# A minibinder against an ISL3 family transposase

The binder covered a largely helical surface of an ISL3 family transposase from Alphaproteobacteria, where a hydrophobic patch lay between basic side chains and a histidine-bearing loop. All structures and effects described here came from computation rather than experiment.

Target sequence: MQDFFRPLISSELSIVQILPRADRVVLVARPTAKETCCPCCGFRTARVHSHYQRRLADLPWHGRVVEVQLQARRLRCVNPGCSRQIFTERLPQTVLPKARRTTRLYEHHLAISFATGGEPGSRLSRKLGMPVSGDTLLRMVRMAACEPISAPRVVGVDDWAWRKGQGYGTIICDLERNRVLDLLPDRNADTLASWLGRYPGIEVIARDRRRLRRRRSSRRA

Starting binder: SVREEYRERGGPEEYFDLIERALDEDPEDVFDELKERGLSQDEAVFYTFYKIALKAEREAARQ

Folding the sequences together gives this model.
Amino acid sequence: MQDFFRPLISSELSIVQILPRADRVVLVARPTAKETCCPCCGFRTARVHSHYQRRLADLPWHGRVVEVQLQARRLRCVNPGCSRQIFTERLPQTVLPKARRTTRLYEHHLAISFATGGEPGSRLSRKLGMPVSGDTLLRMVRMAACEPISAPRVVGVDDWAWRKGQGYGTIICDLERNRVLDLLPDRNADTLASWLGRYPGIEVIARDRRRLRRRRSSRRA
Amino acid sequence: SVREEYRERGGPEEYFDLIERALDEDPEDVFDELKERGLSQDEAVFYTFYKIALKAEREAARQ
């Protein structure tokens, strides 16, 4: 497990400056390595074409929201056999191209959303110092569910809260691969049955009734 | 495993036992309980994520 609460930036980055703000800490950073690999052919290059800045959200540090201002590079591929001429620097342990949050933050938000739901996950994320909207959490779960799927054998089915004041939907997970398979728009048995019909190889369907905790009165905050 | 990783980082066993007993509770309620016990923000966040990870590990193992 990564050091979640010690905001040493990824080993791929060096901190240039730490800027405290009223509502966050800004880490100005640049890549540590001089050379990087072309994403198309794998050749190493240090030929800088240009610079640009990326703003990334990252895990909190000492209870503060963290923003990384990355001084990123565009590099020139030096392999004469490669069709790629210019590429943005890849930081595979830190952040995907064009992403606005570090991979580690994305994974934490996804874990929160899976564990709680969109609106409850947003509320929790704010308390934890990594604010995110419920709509963003929903999109993250939906994007995770869009990956190509091998026929699942064992699935988990559970309620999932969409938005504050909205009804519940259904989250479906592959319990052998620990992966979200789909989000359904309601809790209707017909909707679930239709989904299950698309995957005839399913052998086991697990339902989590522990949500019944638990029907403690809302007055018991 | 989540417990092994927690131990390697020097986590106090009493707090791991707490999150294990509260495994079926809402993560926000766990976070609030930790804060009520006087833990710092960083500590409460840290243990809340171990609770989330442990729950996921146990659900994967049930199959």

Each round applied mutations to the current lead, the best binder so far.

## The hydrophobic patch and its borders

Round 1 changed glutamate 5 to alanine, valine 45 to arginine and arginine 62 to tyrosine, for a large predicted loss. Of these, only Val45 had held a steady contact, against target Leu128. The variant could not be placed reliably, perhaps because a long, charged side chain now faced that leucine.

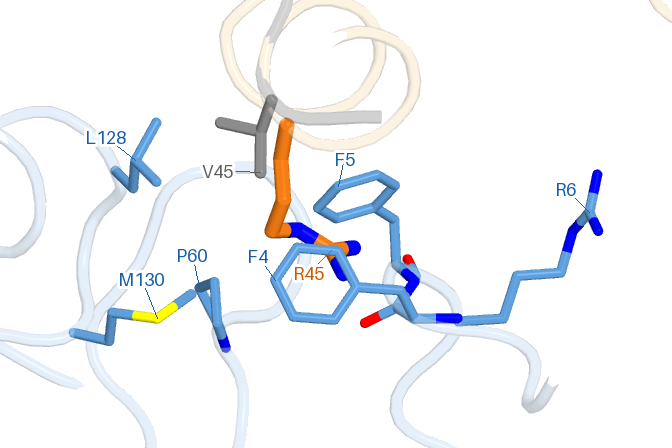
Valine 45 (gray) to arginine (orange), overlaid on the earlier pose, with target residues including Leu128 and Met130 in blue. Only one of the repeated predictions is pictured each time, with dashes for its possible hydrogen bonds; the discussion ignores those that don't recur across predictions.

In round 2, glutamine 41 to leucine, aspartate 42 to threonine and alanine 53 to arginine came out far behind in the prediction, with no dependable pose. Binder Gln41 had hydrogen-bonded to the backbone of target Lys127, and binder Asp42 to target His62 and the Gly63 backbone. Leucine's side chain cannot make such bonds, which may have contributed.

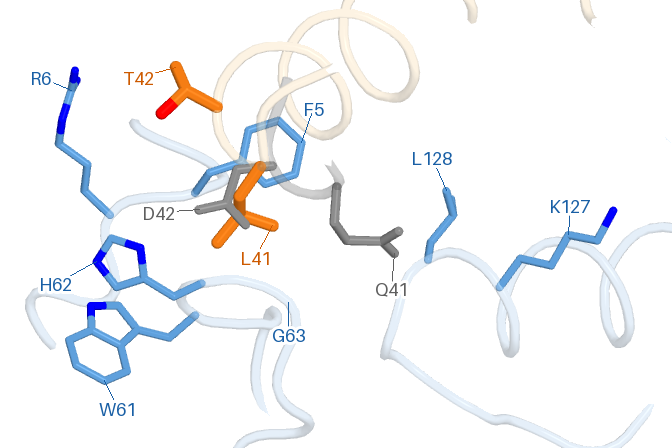
Glutamine 41 to leucine and aspartate 42 to threonine, overlaid near target His62, Gly63 and Lys127.

Round 3 combined proline 27 to asparagine, glutamate 28 to aspartate and lysine 55 to tryptophan, and was predicted to be strongly deleterious. Binder Pro27 had rested on target Thr116, while binder Glu28 formed salt bridges with target Arg123 and Lys127. The shorter aspartate might not reach them, though the variant's placement was too uncertain to tell.

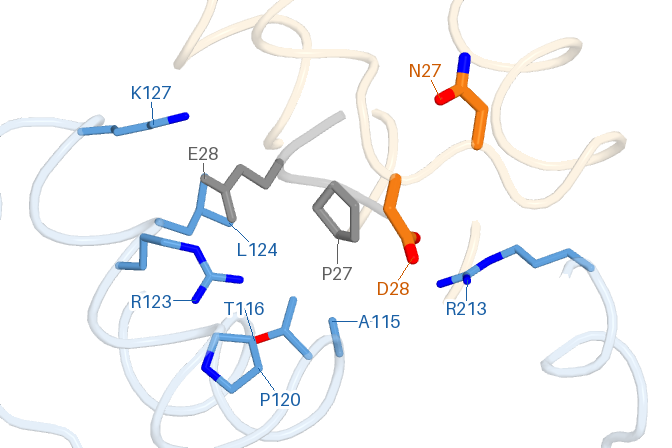
Glutamate 28 to aspartate and proline 27 to asparagine, overlaid near target Thr116, Arg123 and Lys127.

Round 4 changed arginine 21 to glutamate, phenylalanine 49 to methionine and glutamate 59 to alanine, giving a predicted gain and a new lead. Binder Met49 kept phenylalanine's contacts with target His108 and Ile112 but not Leu128 or Met130. The pose shifted, and binder Ile52 reached target Ile112. Binder position 21 stayed out of contact, and position 59 grazed target Leu175 instead of Asp208. Flexible methionine may have let the helix settle differently, but its effect was not isolated.

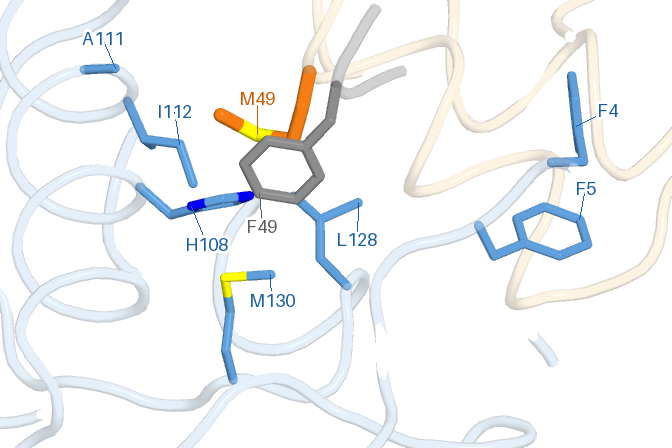
Phenylalanine 49 to methionine, with target His108, Ile112, Leu128 and Met130.

## The target's loops and basic edge

In round 5, proline 12 to alanine, valine 30 to glutamate and lysine 55 to leucine produced a large predicted loss. In the current lead, Pro12 lay against target Phe4, Lys55 brushed target Asp208 and Arg210, and Val30 had no lasting contact. No reliable pose emerged, possibly reflecting lost packing or a disturbed binder fold.

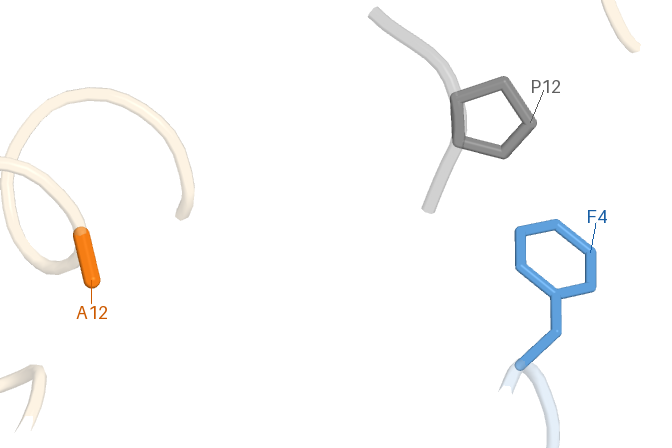
Proline 12 to alanine, overlaid beside target Phe4.

Round 6 introduced glutamate 25 to aspartate, glutamate 28 to tyrosine and aspartate 29 to tyrosine, and fell far behind in the prediction, its placement unresolved. Of these, only Glu28 had steadily engaged the target. Tyrosine could not replace its salt bridges to target Arg123 and Lys127, a plausible cause.

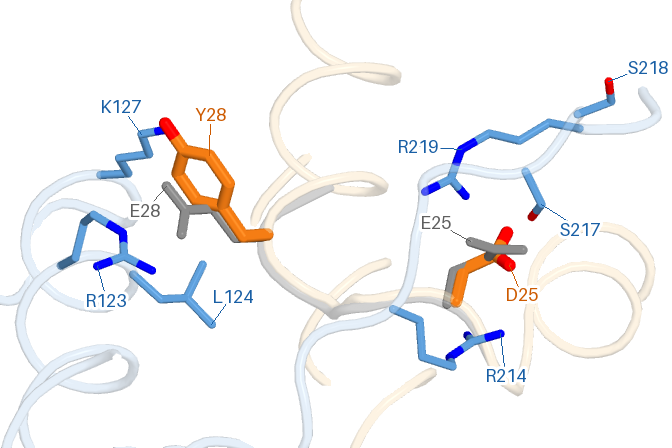
Glutamate 28 to tyrosine and glutamate 25 to aspartate, overlaid near target Arg123, Lys127 and Arg214.

Aspartate 42 to valine, phenylalanine 46 to methionine and methionine 49 to threonine, in round 7, were predicted to be highly deleterious. Binder Asp42 had bonded to the target backbone at His62 and Gly63, binder Phe46 had met target Phe4 and Phe5, and binder Met49 had covered target His108 and Ile112. Disrupting any of these could explain why no convincing pose remained.

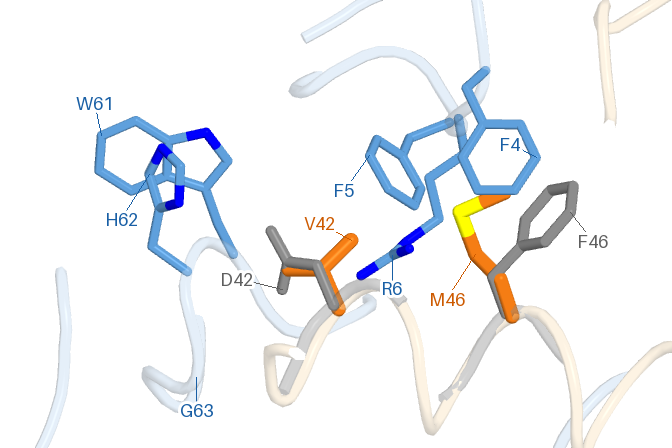
Aspartate 42 to valine and phenylalanine 46 to methionine, overlaid near target Phe4, Phe5 and His62.

Round 8 changed aspartate 24 to serine, proline 27 to leucine and aspartate 42 to leucine, with a large predicted loss and no trustworthy placement. Like valine, leucine at binder position 42 could not hydrogen-bond to the target loop, although replacing the proline against target Thr116 may also have mattered.

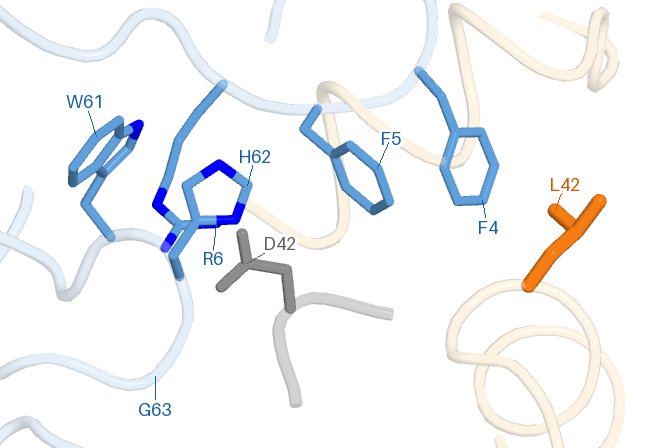
Aspartate 42 to leucine, overlaid near target Phe5, His62 and Gly63.

## The binder's last helix and its surroundings

In round 9, glutamate 33 to serine, methionine 49 to phenylalanine and alanine 53 to proline came out far behind in the prediction, without a settled pose. Only position 49 had steadily touched the target, and the starting binder had accommodated phenylalanine there. Proline, which tends to break helices, was therefore the likelier cause.

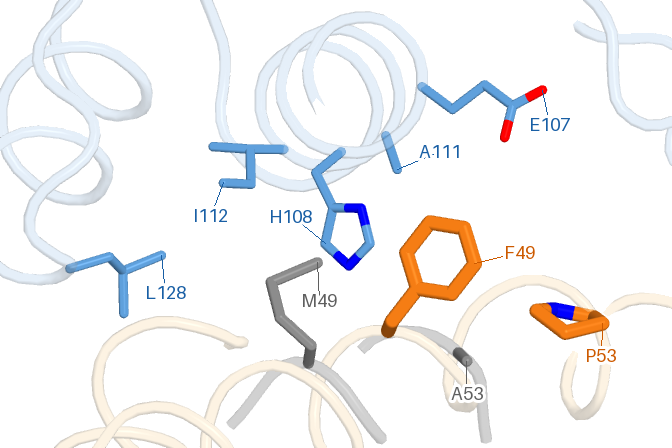
Methionine 49 to phenylalanine and alanine 53 to proline, with target His108, Ala111 and Ile112.

Round 10 combined arginine 9 to lysine, glutamate 25 to arginine and lysine 55 to arginine, was predicted to be beneficial, and became the current lead. Binder Arg9 had skimmed target Asp3, Phe4 and the like-charged Arg6, whereas lysine lay against target Phe5. Binder Arg55 turned a glancing contact with target Arg210 into packing, and binder Arg25 found no steady partner. Binder Thr48 also gained target Leu128, while binder Tyr47 left target Phe4. Closer peripheral packing may explain the gain, but no single mutation could be credited.

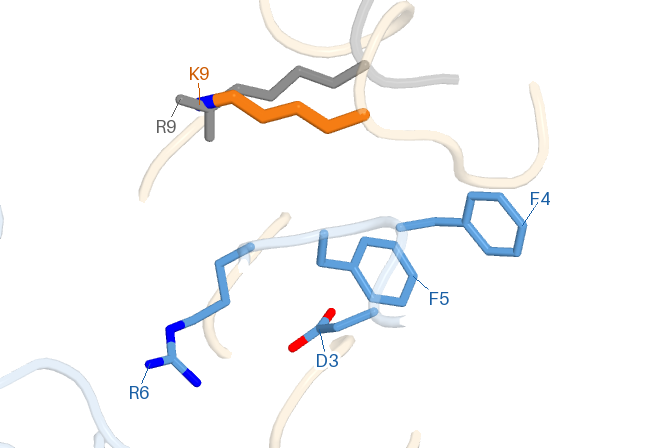
Arginine 9 to lysine, with target Asp3, Phe4, Phe5 and Arg6.

Glutamate 28 to leucine, methionine 49 to tyrosine and alanine 60 to glycine brought a large predicted loss in round 11, leaving the pose undefined. Leucine removed the charge facing target Arg123 and Lys127, tyrosine added bulk beside target His108 and Ile112, and glycine removed the methyl group against target Leu175. Each could have contributed.

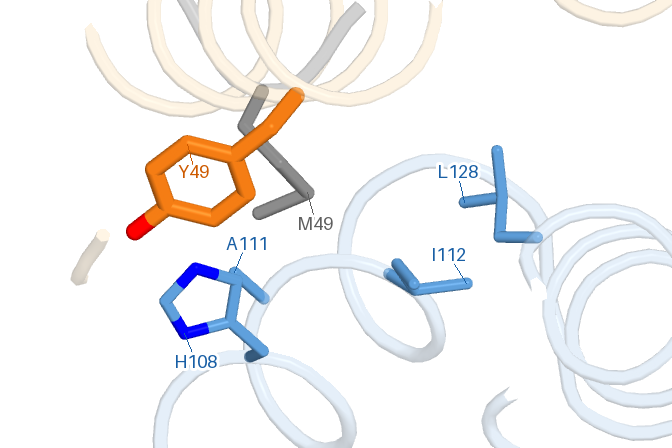
Methionine 49 to tyrosine, with target His108, Ile112 and Leu128.

Round 12 changed valine 45 to glutamine, alanine 56 to asparagine and arginine 62 to valine, and finished far behind in the prediction. Binder Gln45 still touched target Leu128, and binder Asn56 and Asp42 gained hydrogen bonds to the target's Ala111 backbone and His62, respectively. However, binder Val62 met target Val204, giving up arginine's packing on target Leu212 and Arg213 and its bond to the latter's backbone. Packing by binder Glu28, Thr48 and Arg55 against target Arg123, Leu128 and Arg210, respectively, also disappeared. The new bonds apparently did not compensate.

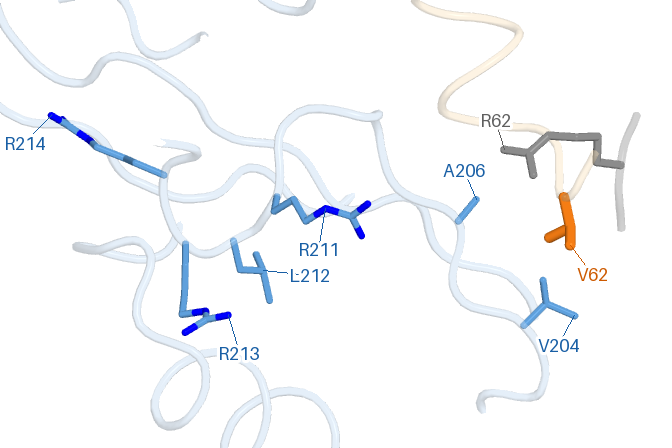
Arginine 62 to valine, with target Val204, Leu212 and Arg213.

## Around target Leu128 and His62

In round 13, lysine 9 to phenylalanine, phenylalanine 31 to aspartate and threonine 48 to valine were predicted to be strongly deleterious, and no credible pose was found. Binder Phe31 had covered target Lys127 and Leu128, sharing the latter with binder Thr48. Putting a charge against that leucine seemed the likeliest problem, although the contact with target Phe5 was also at stake.

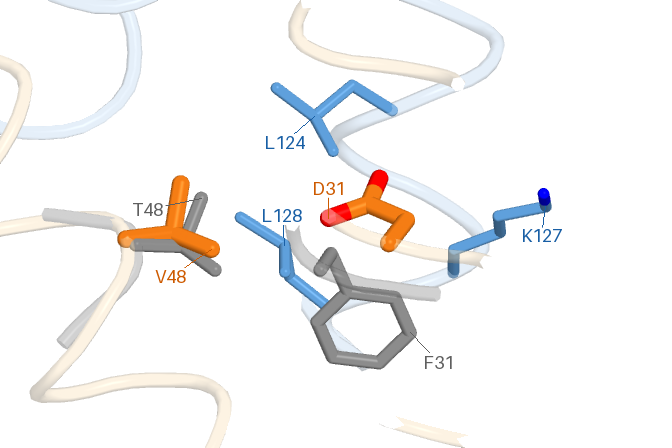
Phenylalanine 31 to aspartate and threonine 48 to valine, overlaid near target Leu124, Lys127 and Leu128.

Round 14 introduced lysine 9 to arginine, glutamine 41 to histidine and arginine 55 to lysine, for a predicted loss. Binder His41 bonded to the target backbone at Leu128 instead of Lys127. Binder Arg9 only grazed the target, binder Lys55 lost target Arg210, and binder Glu28 and Thr48 lost the same packing as in round 12. This was consistent with Lys9 or Arg55 being useful, but the histidine confounded the comparison.

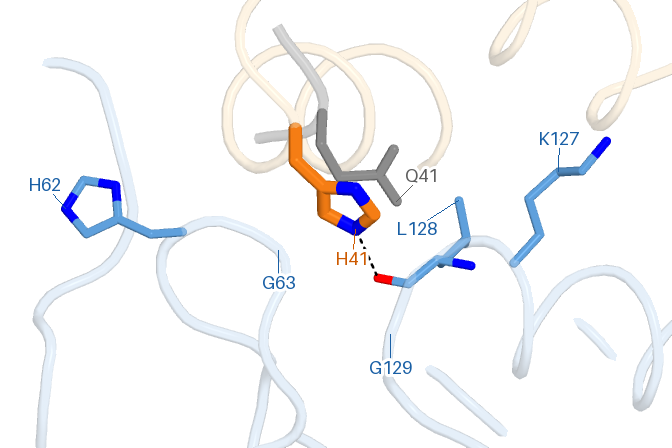
Glutamine 41 to histidine, with target Gly63, Lys127 and Leu128.

In round 15, aspartate 42 to threonine, alanine 56 to threonine and arginine 58 to lysine came out behind in the prediction. Binder Thr42 merely brushed target His62, losing aspartate's bond to its backbone, and the other new residues made no steady contact. The pose moved and binder Arg55 left target Arg210, suggesting that the aspartate had helped position the helix.

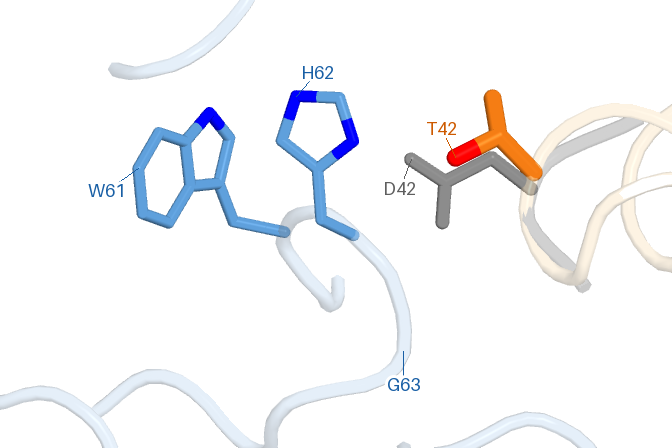
Aspartate 42 to threonine, with target Trp61, His62 and Gly63.

## The whole interface

The best design was the round 10 lead, which carried the mutations of rounds 4 and 10 and came out far ahead of the start in the prediction.

Final binder: SVREEYREKGGPEEYFDLIEEALDRDPEDVFDELKERGLSQDEAVFYTMYKIALRAERAAARQ

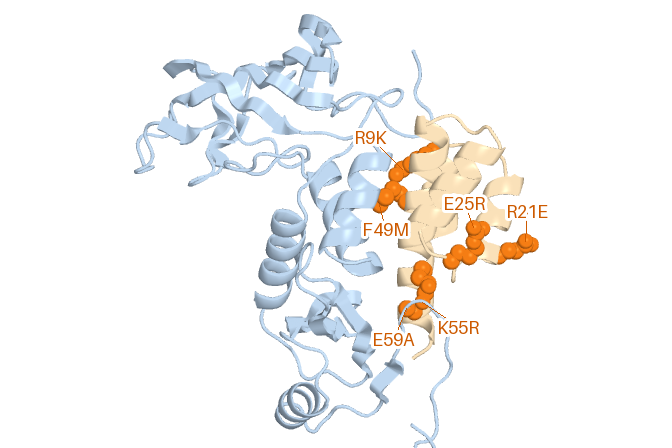
The final complex, with the target pale blue, the binder pale orange and side chains that differ from the start as orange spheres.

The predictions favored a largely nonpolar centre: binder Phe31, Val45 and Thr48 against target Leu128, Met49 and Ile52 around target Ile112, Pro27 on target Thr116, and Phe46 on target Phe5. Around it, they favored acidic binder Glu28 and Asp32 facing the basic edge, and Gln41 and Asp42 hydrogen-bonding to the target backbone. Long side chains at binder Lys9, Arg55 and Arg62 supplied peripheral packing.

Because mutations always came in groups, individual preferences remained inferences. The predictions argued against charged or strongly polar residues at binder positions 31 and 45, replacing Glu28 or Asp42, shortening Arg62, and placing proline within the last helix.